User: The target is the biotin carboxyl carrier protein of acetyl-CoA carboxylase from Clostridia.

Target sequence: MDINDIYRIIDKFDASGCSELNLEMNGVCLGLKKTMHEAKCDVPVKKDNVRINTEQEQTVTTIQDVQPQSDEHIKEIKAPLVGTFYTAAGPDEEPFVKPGQSVHAGDVIGIIEAMKLMNEVTADCDGTVKEVAAENGTMVEYGQPLVILN

Starting nanobody, numbered sequentially along the chain: QVQLVESGGGLVQAGGSLRLSCAASGSPSYGDIMGWYRQAPGKERELVAAITFLGSTEYADSVKGRFTISRDNAKNTVYLQMNSLKPEDTAVYYCNFERRIFENKRFLGEDYWGKGTPVTVSS

This is the structural model for those sequences.
């Protein structure tokens, strides 16, 4: 097993949605763990249930009353890196997505150019585009909202 | 359909210079990669140099420091300046255009090759 095989395992683990992988092969032990954050593409149920006992704070659920809305499923696709954001595949091309358009997980919604390399930005969940929050050809920061979904 | 128009090449003595050009038709894409591969008789085709639309370059080790790739995005044309040519640079040089097309919400790759430009470097 060489280092490239390890990279492929890590990549598959990261893509698989599993929270833990343990592998033992040829005297090599590889243990991978990740914490799944709520609101990946779905309702943030406060699924940290241990936090439910901290939900003692629930008595302060007045916050929930202000939350709103049937639209609690608003989601943002954020910049995974710093760079120049493009809304289209080329300078003469139509935008990847427009307000009102449906998207699915894996769909390309934009490109970030960093260090002269093109990086595709894909939707991490399904939704309908509410807004393209970043302008074509502008610098975006890590974590900056690019596309807002309903 | 993309068409590639290659020019340059020919016979040159060792130490000399040549400049190849390759113009591509069609609209450019940010994901496009253009460049040259070469194939000497009896050998496999190998990368010489490539450049992205955004300006990132890659060179084969055997040509680093002697060859320079550049592009003119307005003309969708790439240039390979070949200096300090050696007999081992003798080959047919093929323009390559790796076009990325956005269709059905995904990028799809298309790969276009020129007809080839003979380059002969005499000792």
């Amino acid at each position: 097993m060489d280092i490239n095989d390890i990279y492929r395992i890590i990549d598959k683990f990261d893509a698989s949605g599993c929270s833990e992988l343990n592998l033992e092969m040829n005297g090599v032990c590889l243990g991978l763990k990740k914490t799944m954050h709520e609101a990946k593409c779905d309702v943030p149920v406060k699924k940290d249930n241990v936090r439910i006992n901290t939900e003692q704070e629930q008595t302060v659920t007045t916050i929930q009353d202000v939350q709103p809305q049937s639209d609690e499923h608003i989601k943002e696709i954020k910049a995974p890196l710093v760079g120049t954001f493009y809304t289209a595949a080329g300078p003469d091309e139509e935008p990847f997505v427009k307000p009102g358009q449906s998207v699915h997980a894996g769909d390309v919604i934009g490109i970030i150019e960093a260090m002269k390399l093109m990086n595709e930005v894909t939707a991490d969940c399904d939704g309908t585009v509410k807004e393209v929050a970043a302008e074509n050809g502008t610098m975006v920061e890590y974590g900056q909202p690019l596309v807002i979904l309903n | 359909q993309v068409q590639l128009v290659e020019s340059g090449g020919g016979l040159v003595q060792a130490g000399g210079s040549l400049r190849l050009s390759c113009a591509a038709s069609g609209s450019p894409s940010y994901g496009d990669i253009m460049g040259w591969y070469r194939q000497a008789p009896g050998k496999e085709r190998e990368l010489v140099a490539a450049i992205t639309f955004l300006g990132s370059t890659e060179y084969a080790d055997s040509v680093k420091g002697r060859f320079t790739i550049s592009r003119d995005n307005a003309k969708n044309t790439v240039y390979l300046q070949m200096n300090s040519l050696k007999p081992e640079d003798t080959a047919v040089y093929y323009c390559n255009f790796e076009r990325r097309i956005f269709e059905n919400k995904r990028f799809l790759g298309e790969d276009y090759w020129g007809k080839g430009t003979p380059v002969t470097v005499s000792s």

Expert: Every structure and effect on binding described here is computed rather than measured.

User: Should Y30M+F102Y be considered a gain-of-binding variant?

Expert: No, it is predicted to lose binding. In the starting design, CDR1's Tyr30 lies against target Tyr86, Ile111 and the Ala88–Pro91 loop, while CDR3's Phe102 meets target Phe96 and Val108. The variant has no reliable pose, and neither mutation can be blamed alone. The starting design remains the baseline.

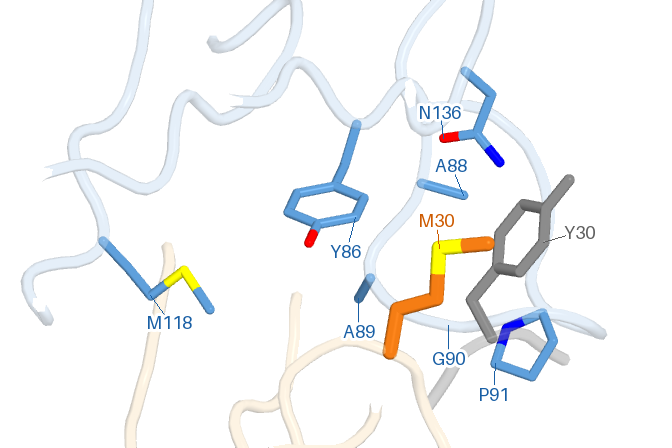
Y30M near target Tyr86 and Ala88–Pro91, with the old side chain gray, the new one orange and target residues blue. These views use one predicted model apiece and draw its polar contacts as dashes; the text follows the consensus of the predictions, so the two can differ.

User: After F107L+L108Y, does binding go down?

Expert: No, predicted binding goes up, making this the baseline. In CDR3, Phe107 touches target Ala89, Phe96, Val108, Ile111 and Glu120; the smaller leucine keeps only Val108 and Glu120. Binder position 108 has no stable contact either way. Elsewhere, binder Tyr30 gains target Met118, although a hydrogen bond and another packing contact disappear. These contacts do not readily explain the gain.

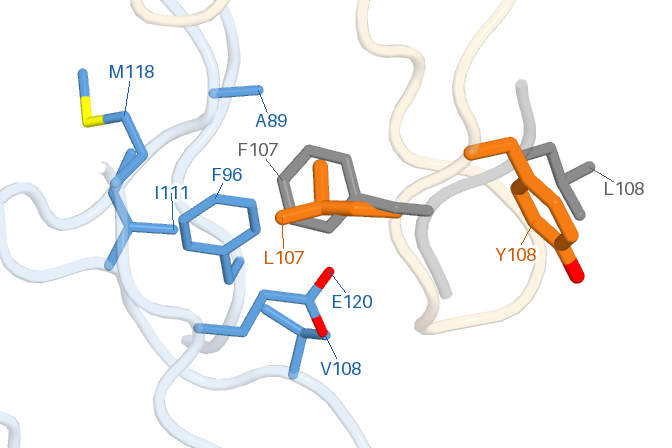
F107L+L108Y with target Phe96, Val108, Ile111 and Glu120.

User: In which direction does S27T+Y30W push binding?

Expert: Downward in the prediction, so the baseline stays. Binder Ser27 only grazes target Asp92, whereas Tyr30 packs broadly and forms a backbone hydrogen bond with target Ala89. Tryptophan may be too bulky there, but the variant cannot be placed reliably and the mutations are not separated.

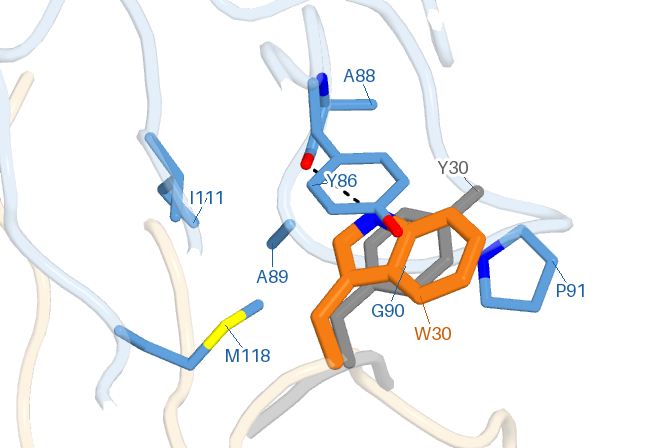
Y30W with target Tyr86, Ala88–Pro91, Ile111 and Met118.

User: Does K105L+R106F count as a gain in binding?

Expert: No, it brings a large predicted loss and is dropped. The baseline's Lys105 and Arg106 both form salt bridges with target Asp107, along with hydrogen bonds to the target backbone. Hydrophobic replacements cannot pair with that acid, which may be why no convincing pose emerges.

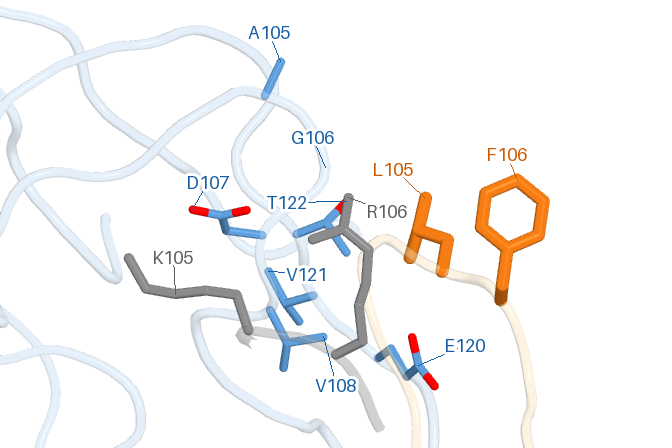
K105L+R106F laid onto the earlier pose, near target Gly106, Asp107 and Val108.

User: Does binding fall after R106P+L107I?

Expert: Yes, predicted binding falls sharply, and the baseline holds. Proline removes the charge that binder Arg106 offers target Asp107 and restricts the backbone. Isoleucine moves the branch point of the side chain facing target Val108 and Glu120. Either could disturb CDR3, but the new pose is too uncertain to tell.

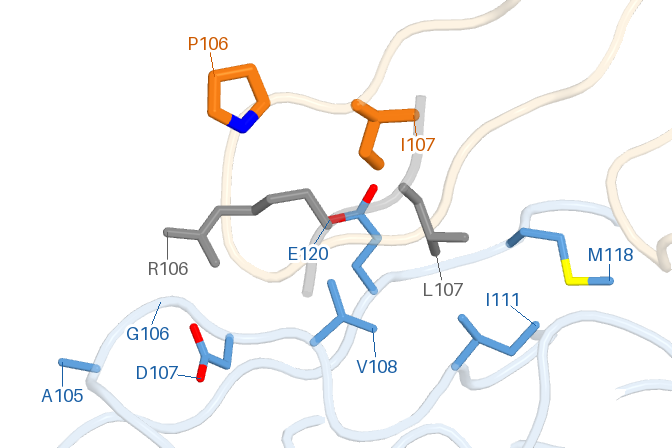
R106P+L107I laid onto the earlier pose, near target Asp107, Val108 and Glu120.

User: Which way does S29T+I101V move binding?

Expert: Upward, as modelled, and both mutations join the baseline. Binder residue 29 only brushes the target loop around Ala89 before and after, and residue 101 has no lasting contact. Binder Leu54 gains target Tyr86 while binder Tyr30 loses target Met118, so the benefit may come indirectly through loop shape.

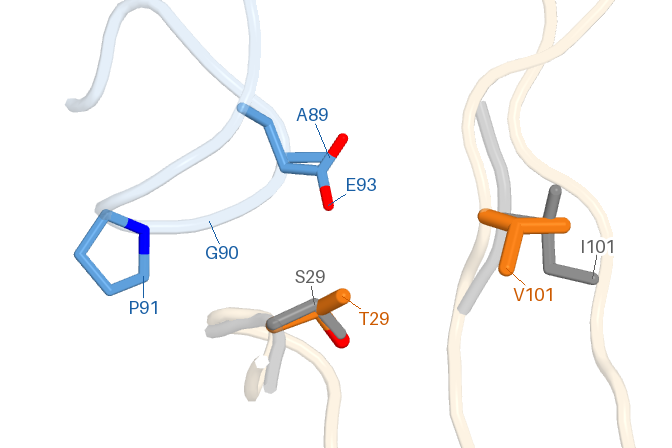
S29T+I101V with target Ala89, Gly90, Pro91 and Glu93.

User: Is S27Q+F102I a gain-of-binding design?

Expert: No, it is expected to bind far more weakly and is set aside. Binder Ser27 is peripheral, but Phe102 rests on target Phe96. Losing that aromatic pairing is a plausible cause, though there is no dependable pose and Gln27 could contribute.

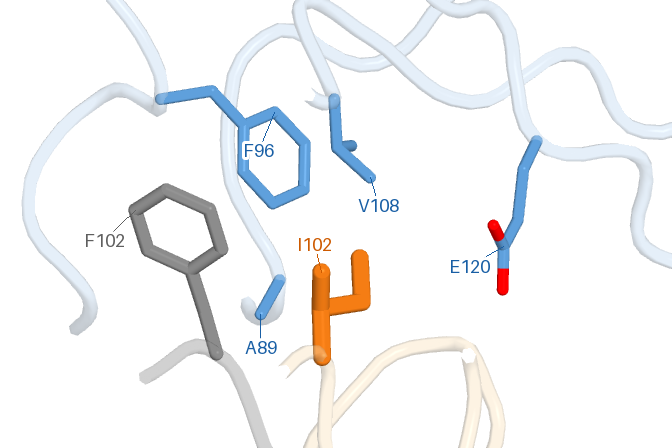
F102I laid onto the earlier pose, near target Phe96 and Val108.

User: After Y30F+G31L, does binding drop?

Expert: Yes, computed binding drops, leaving the baseline unchanged. Binder Phe30 keeps tyrosine's contacts and adds target Met118, while Leu31 packs against target Ile111 and Met118, where glycine made little contact. More packing is therefore no guarantee. The missing hydroxyl or the loss of glycine's flexibility might be the cost, but the contacts do not show it.

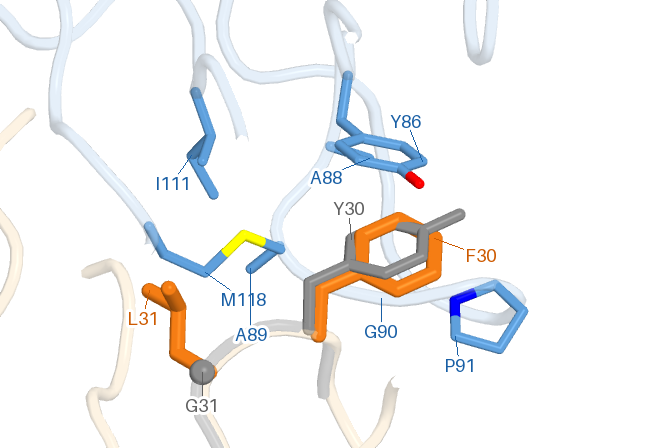
Y30F+G31L with target Tyr86, Ala89, Ile111 and Met118.

User: In which direction does the reversion L107F push binding?

Expert: Downward in the prediction, so Leu107 stays. In this baseline, leucine already reaches target Phe96, Val108, Ile111 and Glu120. Phenylalanine adds target Ala89, but neighboring binder Arg106 loses its packing against target Gly106 and its salt bridge to Asp107. This single mutation suggests that leucine fills the patch with less disturbance to its own loop.

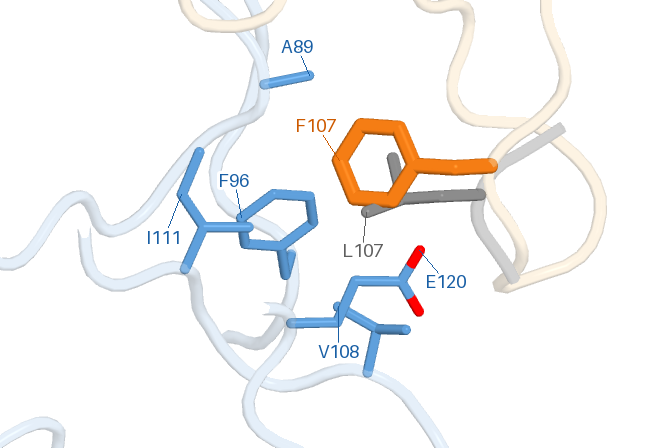
L107F with target Ala89, Phe96, Val108, Ile111 and Glu120.

User: Should P28D+T29V be considered a gain in binding?

Expert: No, the predicted loss is large, and neither mutation is kept. Binder Pro28 and Thr29 only skim the target loop around Gly90, yet the variant has no trustworthy pose. Direct contacts explain little; these residues may help position binder Tyr30.

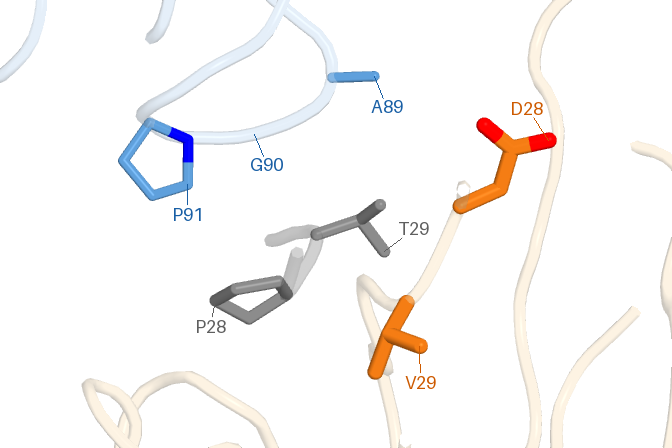
P28D+T29V laid onto the earlier pose, near target Ala89–Pro91.

User: Does binding go down with Y30S?

Expert: Yes, predicted binding goes down steeply, so the baseline keeps Tyr30. Serine could still offer a backbone hydrogen bond to target Ala89, but it is too small to span target Tyr86 and the Ala88–Pro91 loop. No clear pose emerges, suggesting that the ring's packing anchors CDR1.

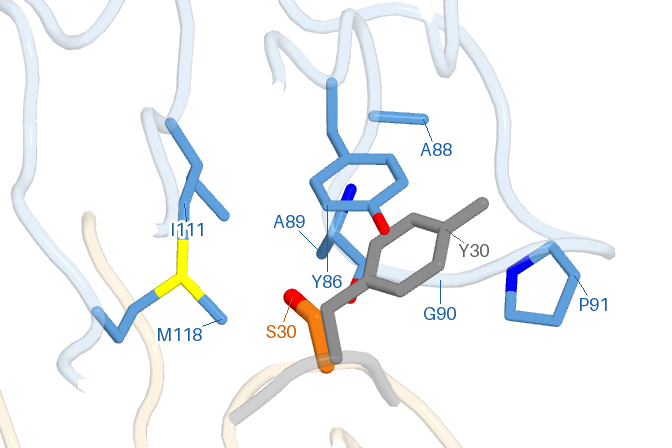
Y30S laid onto the earlier pose, near target Tyr86 and Ala88–Pro91.

User: Which way does L54F push binding?

Expert: Upward, as computed, giving a new baseline. In CDR2, Leu54 contacts target Tyr86 and Glu113. Phenylalanine keeps both and adds target Lys116 and Met118 as the pose shifts. Its broader ring probably better covers this patch of aromatic ring, methionine and the carbon stretches of charged side chains.

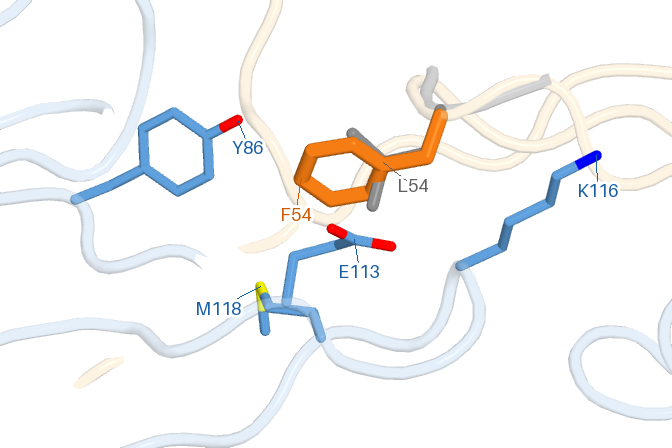
L54F with the old binder laid onto the new pose, near target Tyr86, Glu113, Lys116 and Met118.

User: Is F102L+L107E a gain-of-binding variant?

Expert: No, it is predicted to bind much less well, and the baseline stands. The binder adopts a different pose: residue 102 leaves target Phe96 for Ile111 and Met118–Glu120, while residue 107 leaves target Val108 and Glu120 for Leu117 and Met118. Glutamate probably suits a hydrophobic patch beside an acid poorly, although its effect is not isolated.

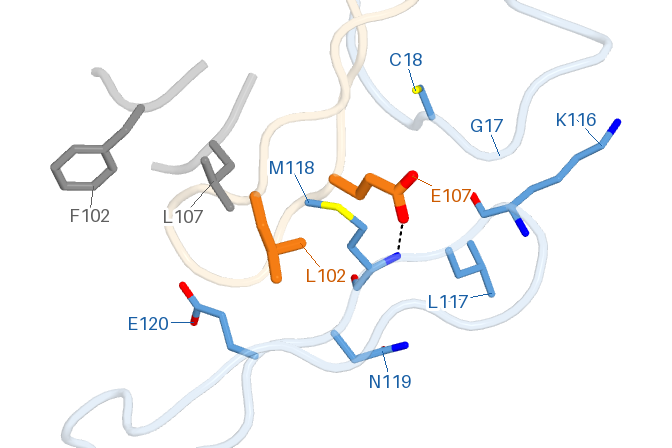
F102L+L107E with the old binder laid onto the new pose, near target Lys116–Glu120.

User: After S56L+R100G, does binding decrease?

Expert: No, modelled binding rises, and this becomes the baseline. Binder Ser56 packs against target Lys116, whereas leucine only grazes Lys116 and Leu117. Binder Gly100 gives up arginine's salt bridge to target Glu120. The pose shifts and binder Leu107 regains target Phe96, so better seating may outweigh the losses, with neither mutation credited alone.

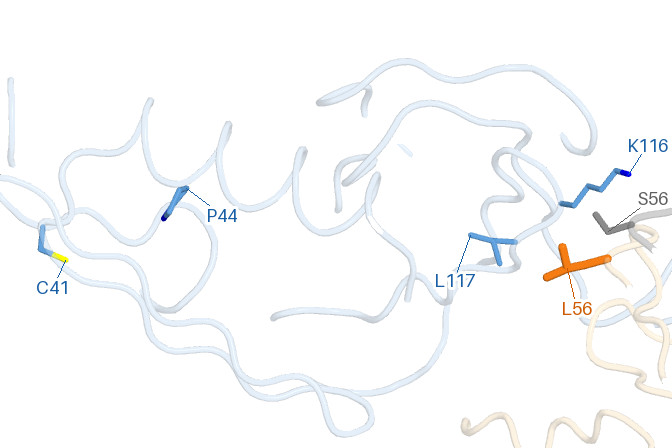
S56L with target Lys116 and Leu117.

User: In which direction does T29S+G55D push binding?

Expert: Far downward in the prediction, so neither is kept. Binder Thr29 lightly touches target Ala89, Gly90 and Glu93, and binder Gly55 just reaches target Lys116. The variant's pose is unresolved. Earlier designs accommodate Ser29, which hints that CDR2 needs glycine's flexibility at 55, without establishing it.

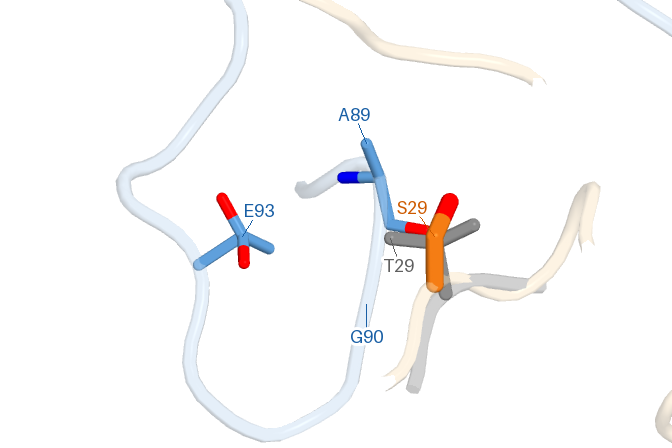
T29S laid onto the earlier pose, near target Ala89, Gly90 and Glu93.

User: Which design is best overall?

Expert: The one carrying S29T+L54F+S56L+R100G+I101V+F107L+L108Y. It has a confidently modelled interface and is predicted to bind far better than the start.

Its sequence: QVQLVESGGGLVQAGGSLRLSCAASGSPTYGDIMGWYRQAPGKERELVAAITFFGLTEYADSVKGRFTISRDNAKNTVYLQMNSLKPEDTAVYYCNFERGVFENKRLYGEDYWGKGTPVTVSS

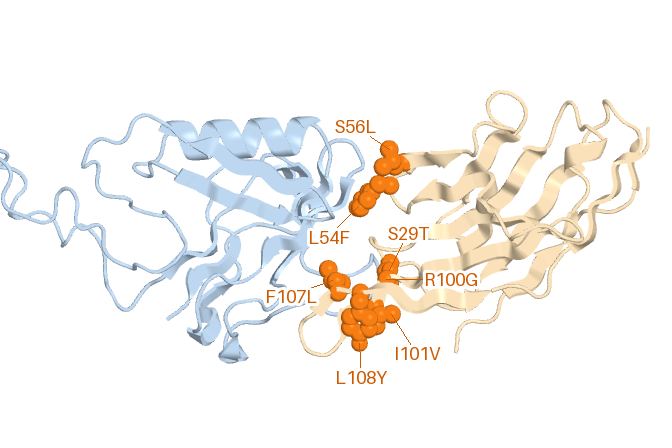
The whole final complex, with the target pale blue, the binder pale orange and side chains differing from the start as orange spheres.

User: What does this target want from a binder?

Expert: The predictions favor well-fitted hydrophobic side chains on all three CDRs. Binder position 30 prefers tyrosine against target Tyr86 and Ala88–Pro91, with a backbone hydrogen bond to Ala89; binder Phe53 also covers Pro91. Position 54 prefers phenylalanine to leucine against target Tyr86, Glu113, Lys116 and Met118. Position 107 prefers the reverse against target Phe96, Val108, Ile111 and Glu120. Binder Phe102 is worth retaining beside target Phe96, although its replacements all come paired with other mutations.

Basic residues complement the target's acids: in the final model, binder Arg99 forms a salt bridge with target Glu93, and binder Lys105 lies against target Asp107 while bonding backbone to backbone with Val108.

The predictions argue against shrinking binder Tyr30 and, less certainly because the mutations are paired, against removing the positive charges at 105 and 106 or placing acids at 28, 55 or 107.